Mutating a minibinder against L-2,4-diaminobutyric acid acetyltransferase

The target, L-2,4-diaminobutyric acid acetyltransferase from Arcobacteraceae: MSVNITLKKPDKSNSKEIFKIIKESRTLDLNSEYLYLLLSTHFQDSCSLAFIKDELASLVLAYYLPNESKTLFIWQIATKKEFRGNNLTLKLLEDIVSRKEINKLITTVNPNNIASSKIFEKFAKNNNSELTKSILFSKDDFLNSHEDEVLFTIHLKGEKNENI

The starting design, a 75-residue minibinder: MTERERARRRALRLARRQAQRLAREHGVDPREVEIMRARPDPDDPTGLRSRALARFRLPDADQDLTFVLWVDLNA

Predicted complex (target, then binder):
Amino acid sequence: MSVNITLKKPDKSNSKEIFKIIKESRTLDLNSEYLYLLLSTHFQDSCSLAFIKDELASLVLAYYLPNESKTLFIWQIATKKEFRGNNLTLKLLEDIVSRKEINKLITTVNPNNIASSKIFEKFAKNNNSELTKSILFSKDDFLNSHEDEVLFTIHLKGEKNENI
Amino acid sequence: MTERERARRRALRLARRQAQRLAREHGVDPREVEIMRARPDPDDPTGLRSRALARFRLPDADQDLTFVLWVDLNA
């Protein structure tokens, strides 16, 4: 029997564990608990949580751009250390993009974050999609010293779902 | 029809059967199951396994769950 992985939208009951996972990552910007409550309610349709044996293992927090409803922006991704190596982030991204037709998936990547870069490059490859890069926020856009924020854009082809 | 299209159709049929079996195990009418995506499993070095997402609503649930299924094209 294969590993039982289930994917679902967050709700408000998940926000505390989401907050804890982000906090314990030490590498992600931690936001207020209130923001994770909003992401788990107002933005639940663009987020996904992965569970293994009823334990929250990985998450993708995202939203659709207000002015481009077919563009999905991936905001934060995190996988608990003990569940890494199962390609959970890729499965979460597939879950989200399967919910409605979108034509672009975008995210920002710090140039030094090789792990994030590889995840999105692999997602593009798995979907036979072009990945392009541009500078979204240059270091000159920040008050304090900061690296460029590179925009990764994956141009999705709009795959249709099949019902049985 | 190309070899790729035939393999994809076979993967969808197998995923459908597997998803329907899973739905019945949970007391769900197999006709309510939606197969979202079926594609090669990137973690399979042989290239013979595919991965599919199956979505259905469990009894008394307030949202659909998505189950990750592996489909072996040579099984």

The site on the target combined a strand running from Ile5 to Lys8 with a helix bearing Lys91, Glu94, Asp95, Val97 and Ser98. Another helix supplied Lys122, Asn126 and Asn127, and the C-terminal tail contributed residues between Glu159 and Ile164. The binder's third strand paired with the target strand, while its first and second strands faced the helices. All structures and outcomes described here were computed, and none was measured.

1. Mutating binder threonine 66 to lysine gave a variant that ranked far lower than the starting design. Thr66, in the third strand, had paired its backbone with target Leu7, rested against that residue and hydrogen-bonded to target Asp95. The variant could not be docked with confidence. A short, branched side chain probably suited this strand better than a long, flexible one, even with an acid nearby.

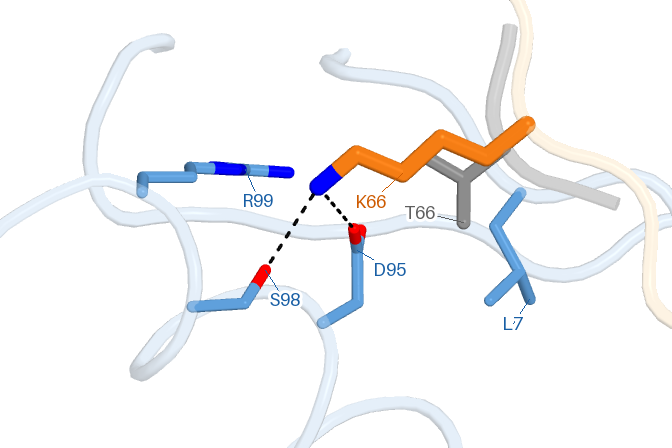
Threonine 66 to lysine, with the old side chain in gray, the new one in orange, and target Leu7, Asp95, Ser98 and Arg99 in blue. Throughout, dashed lines are the polar contacts of just the one model drawn; a bond that most other predictions lack is treated as absent in the text.

2. With arginine 39 changed to isoleucine, the binder scored below the start. From the first strand, Arg39 had hydrogen-bonded to target Asn126 and Asn127 and formed a salt bridge with Glu159. No reliable complex emerged for isoleucine, which may have been too short and too nonpolar for this polar patch.

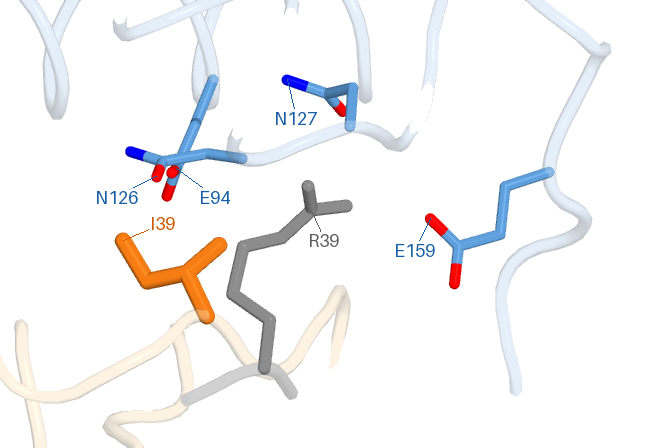
Arginine 39 to isoleucine, superimposed on the earlier design's pose, with target Glu94, Asn126, Asn127 and Glu159.

3. Arginine 16 to leucine, in the binder's helix, ranked about level with the start. Arg16 had only grazed the target's tail, whereas leucine settled against Ile164 there. Binder Asp43 meanwhile stopped packing against target Asn87. The added hydrophobic contact brought no net benefit, and the mutation was not kept.

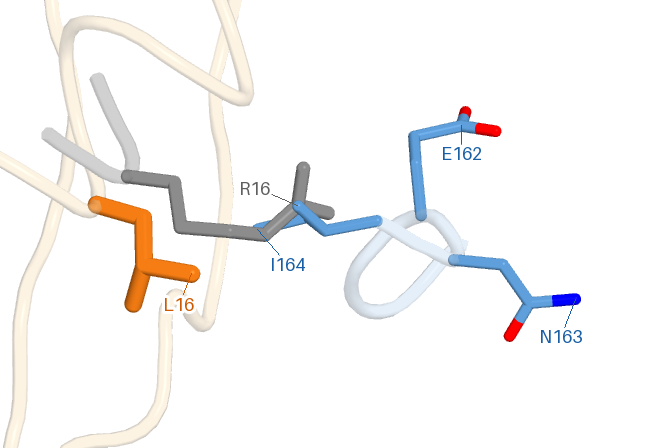
Arginine 16 to leucine, with target Glu162, Asn163 and Ile164.

4. The variant carrying phenylalanine 67 to methionine scored far below the start. Phe67 had lain against target Thr6, between the binder residues whose backbones paired with the target strand. Methionine left the binding mode uncertain, suggesting that the rigid ring supported this segment in a way a flexible chain could not.

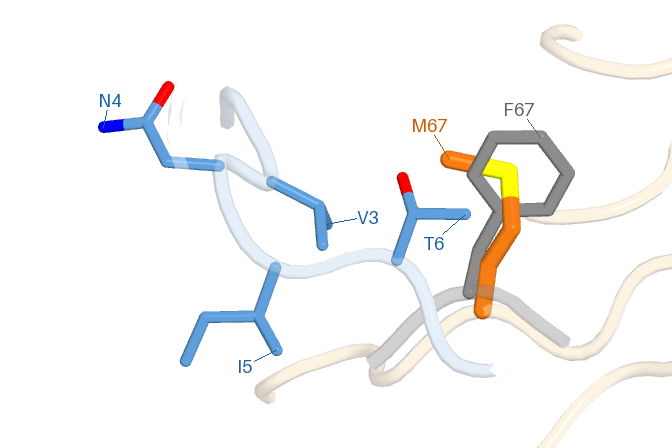
Phenylalanine 67 to methionine, with target Val3, Asn4, Ile5 and Thr6.

5. Tryptophan 70 to glutamate ranked far higher than the start and became the best design so far. The bulky third-strand ring had touched target Ser2 and Ile5, while glutamate formed a salt bridge with target Lys91. A close approach of like charges, between binder Arg51 and that lysine, also disappeared. Either improved electrostatics or removal of an ill-fitting ring could have explained the gain.

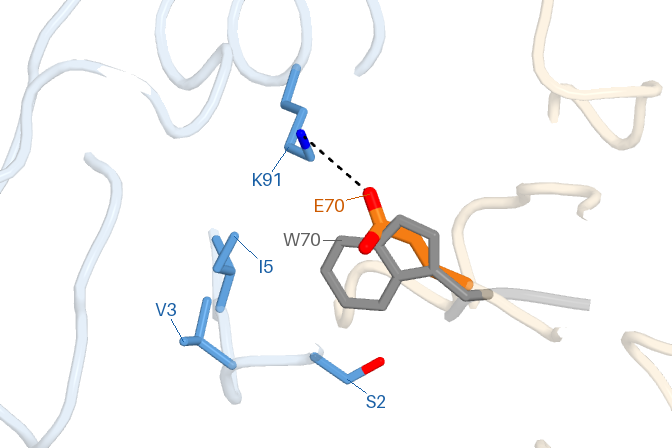
Tryptophan 70 to glutamate, with target Ser2, Val3, Ile5 and Lys91.

6. Changing the new glutamate 70 to asparagine left the ranking essentially unchanged. Asparagine lost the salt bridge to target Lys91 and made no lasting contact in its place. The earlier gain therefore seemed to owe more to replacing tryptophan with a smaller polar residue than to charge pairing. Glu70 was retained.

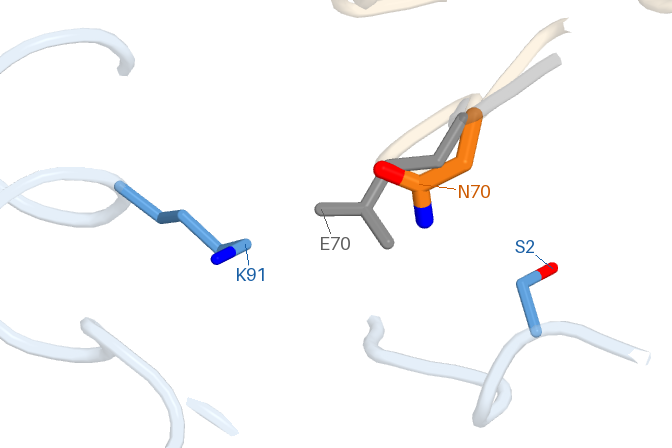
Glutamate 70 to asparagine, with target Ser2 and Lys91.

7. A variant combining isoleucine 35 to threonine, methionine 36 to arginine and arginine 55 to lysine ranked far lower than the best design so far. In the first strand, Ile35 had contacted target Glu162 and Ile164, and Met36 had lain against target Ser98 and Asn161. From the second, Arg55 had formed a salt bridge with target Asp95 and a hydrogen bond with Ser98. The variant had no dependable placement, and the loss could not be assigned to any single mutation.

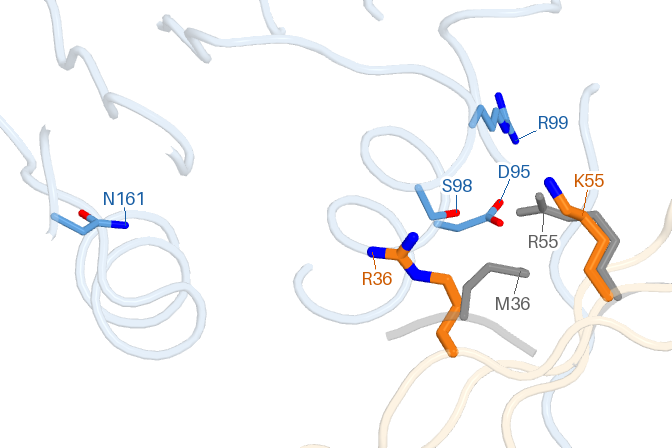
Methionine 36 to arginine and arginine 55 to lysine, with target Asp95, Ser98, Arg99 and Asn161.

8. Leucine 53 to tyrosine scored on a par with the best design so far. The second-strand leucine had rested on target Glu94 and Asp95. The larger ring kept Glu94 and exchanged Asp95 for Leu7 and Lys91. Binder Arg37 and Arg55 gained contacts with the same target helix, but Arg39 lost its hydrogen bond to target Asn127. These shifts may have offset one another, and leucine stayed.

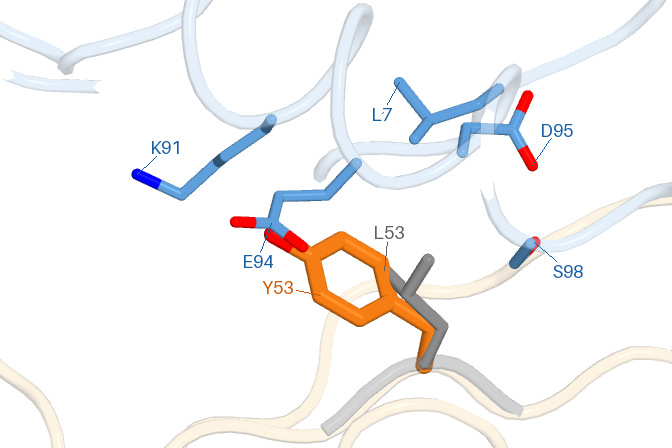
Leucine 53 to tyrosine, with target Leu7, Lys91, Glu94 and Asp95.

9. When isoleucine 35 was mutated to phenylalanine, the binder scored far below the best design so far. The ring still touched target Ile164, but the backbone hydrogen bond to target Glu162 was gone. Binder Arg37 and Leu65 also lost their packing against target Ser98 and Thr6, respectively. Accommodating a bulky, rigid ring may have disturbed the wider interface.

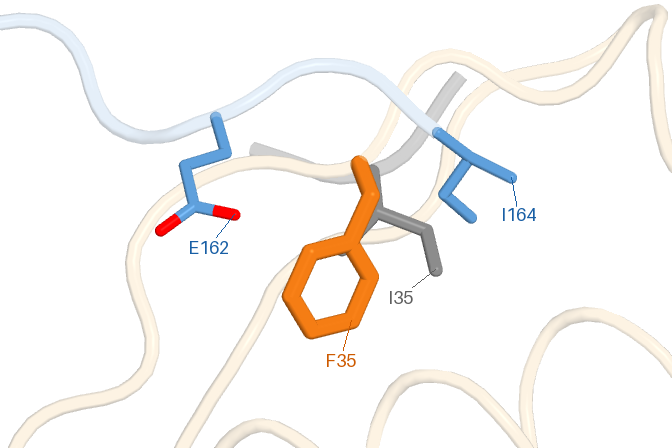
Isoleucine 35 to phenylalanine, with target Glu162 and Ile164.

10. Phenylalanine 67 to glycine ranked far lower than the best design so far. Glycine removed the side chain that had met target Thr6, and no convincing complex was predicted. Its backbone freedom probably also loosened the pairing strand. Like the methionine variant, it pointed to a need for a large, rigid residue here.

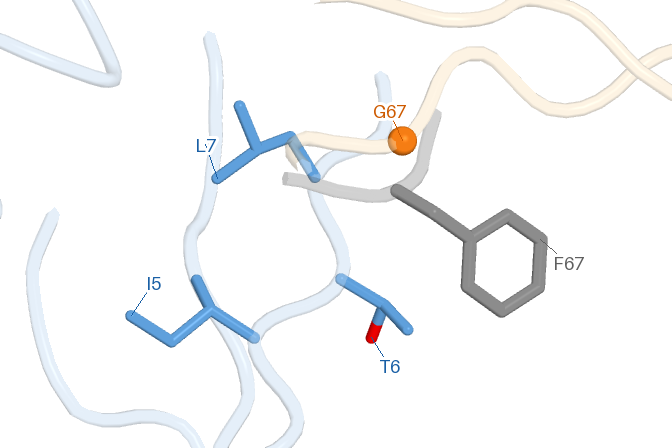
Phenylalanine 67 to glycine, overlaid on the earlier design's pose, with target Ile5, Thr6 and Leu7.

11. Together, leucine 12 to isoleucine, isoleucine 35 to methionine and valine 68 to alanine ranked about the same as the best design so far and were not kept. Ile12, in the binder's helix, added contact with target Ile164. Ala68 no longer reached target Leu7 but preserved the strand pairing with Ile5. Met35 still touched target Ile164 but lacked the backbone bond to Glu162. Unless the other mutations compensated, losing that bond could not alone explain the result with Phe35.

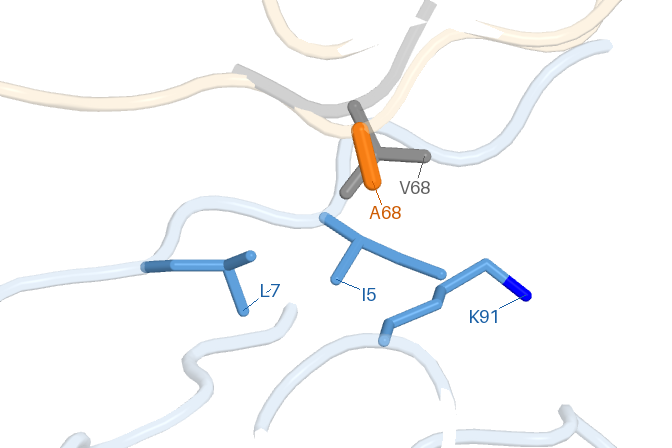
Valine 68 to alanine, with target Ile5, Leu7 and Lys91.

12. Glutamate 34 to arginine scored above the best design so far and was carried forward. Both side chains, in the first strand, merely brushed the target's tail. Elsewhere, binder Arg39 gained a salt bridge with target Glu94, and binder Thr66 lost its hydrogen bond to target Asp95. A positive charge may have suited the acidic tail, although direct contacts did not explain the improvement.

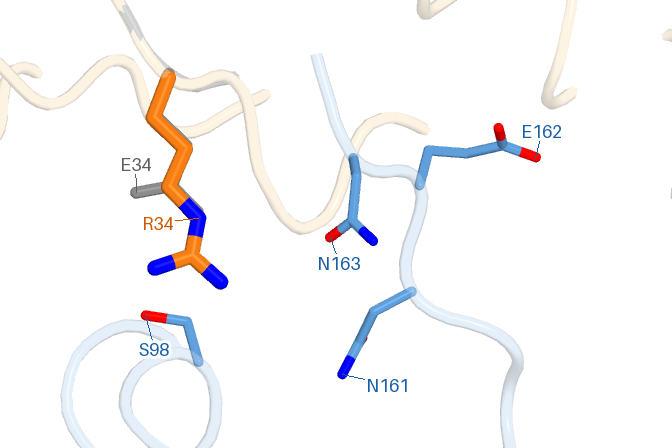
Glutamate 34 to arginine, with target Ser98, Asn161, Glu162 and Asn163.

13. With methionine 36 to valine, arginine 51 to isoleucine and leucine 65 to threonine added, the variant ranked higher and became the best design so far. Val36 maintained contact with target Ser98, as did Thr65 with target Thr6 and Lys8. Arg51, in the second strand, had again stood near target Lys91, which the neutral isoleucine scarcely touched. Relief of repulsion may have helped, as may the strand preference of all three β-branched replacements, but their effects were not separated.

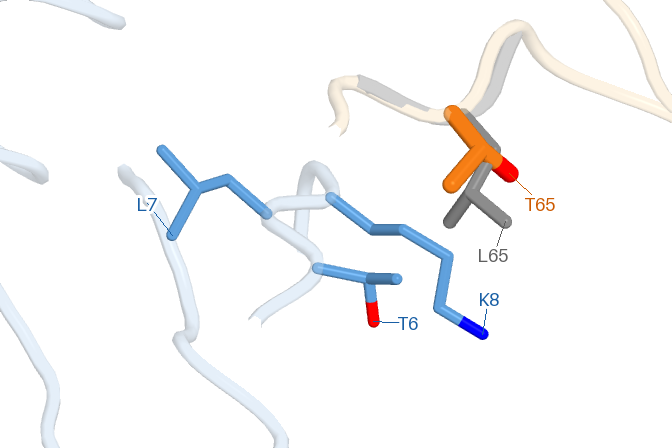
Leucine 65 to threonine, with target Thr6, Leu7 and Lys8.

14. Alanine 38 to leucine scored above that design and was also kept. Neither residue at this first-strand position made steady contact with the target. Nearby, binder Arg37 gained packing against target Val97 while losing its bond to Asn127, and the backbone of binder Pro40 hydrogen-bonded to target Asn126. The benefit was probably indirect, perhaps through better packing within the binder.

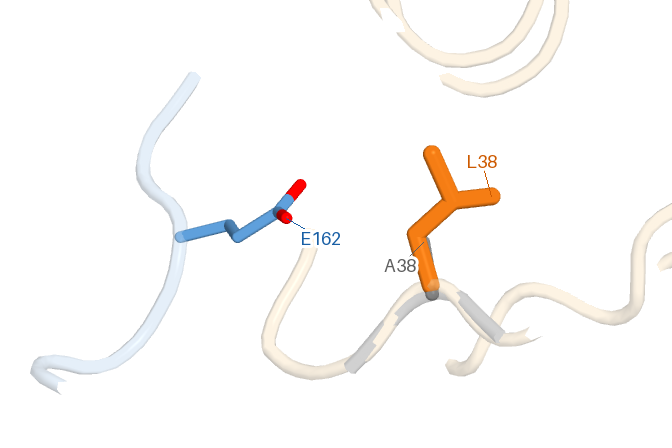
Alanine 38 to leucine, with target Glu162.

15. Mutation of arginine 37 to leucine put the binder below the best design so far. Arg37 had lain along target Glu94, Val97 and Ser98, forming a salt bridge with Glu94 and hydrogen bonds to Asn161 and the Val97 backbone. Leucine retained only the packing against Glu94. The position appeared to need both arginine's reach and its polar tip.

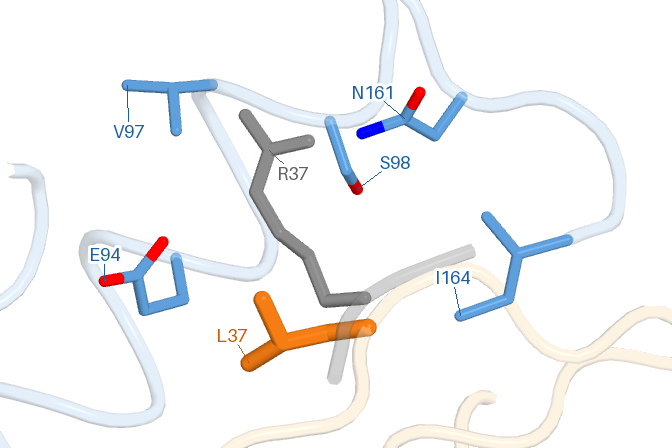
Arginine 37 to leucine, with target Glu94, Val97, Ser98 and Asn161.

16. Arginine 39 to tyrosine ranked roughly level with the best design so far, so arginine remained. Tyrosine preserved the packing against target Glu94 and Asn126 but gave up the Glu94 salt bridge and the Asn127 hydrogen bond. Binder Pro40 also lost its bond to target Asn126. Set beside the isoleucine variant, made in an earlier background, this suggested that reach mattered more than charge.

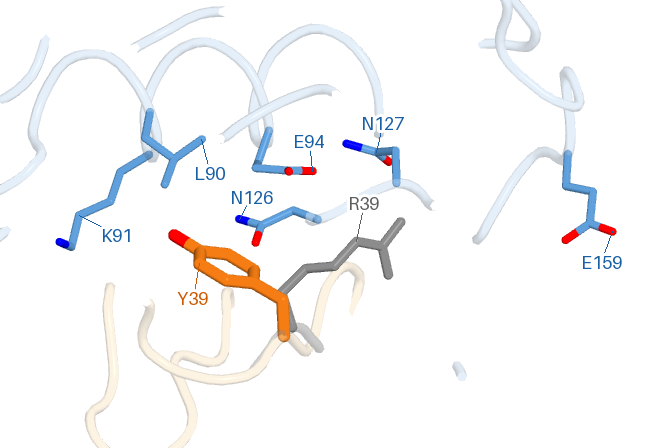
Arginine 39 to tyrosine, with target Glu94, Asn126, Asn127 and Glu159.

The best design overall was variant 14, which ranked far higher than the start and had a confidently predicted interface. It carried the new residues Arg34, Val36, Leu38, Ile51, Thr65 and Glu70.

Its sequence: MTERERARRRALRLARRQAQRLAREHGVDPREVRIVRLRPDPDDPTGLRSIALARFRLPDADQDTTFVLEVDLNA

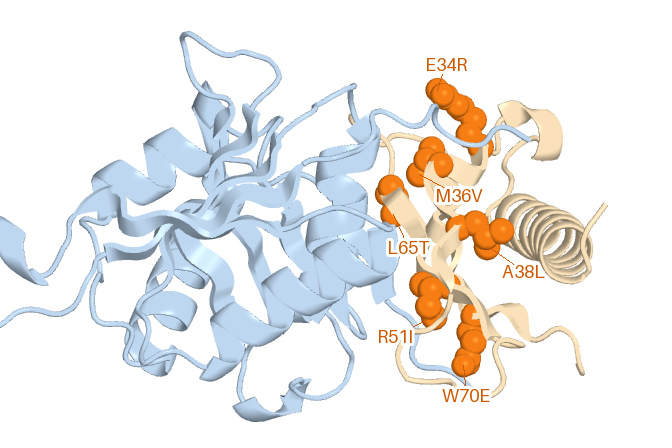
The final complex, with the target in pale blue, the binder in pale orange and the side chains that differ from the start as orange spheres.

For this target, the predictions favored a binder that paired its backbone with the target strand through positions 66 and 68, with a compact threonine at 66 and an aromatic ring at 67. Against the target helices they favored long side chains: arginine at 37, and arginine or tyrosine at 39. Leucine or tyrosine served at 53, and binder Arg55 paired with target Asp95, though it was never tested alone. Around this core they preferred an aliphatic residue at 35, a modestly sized polar one at 70, arginine at 34, leucine at 38 and, as a group, β-branched residues at 36, 51 and 65. They disfavored bulky rings at 35 and 70, shorter hydrophobic side chains at 37 and 39, and flexible residues at 66 and 67.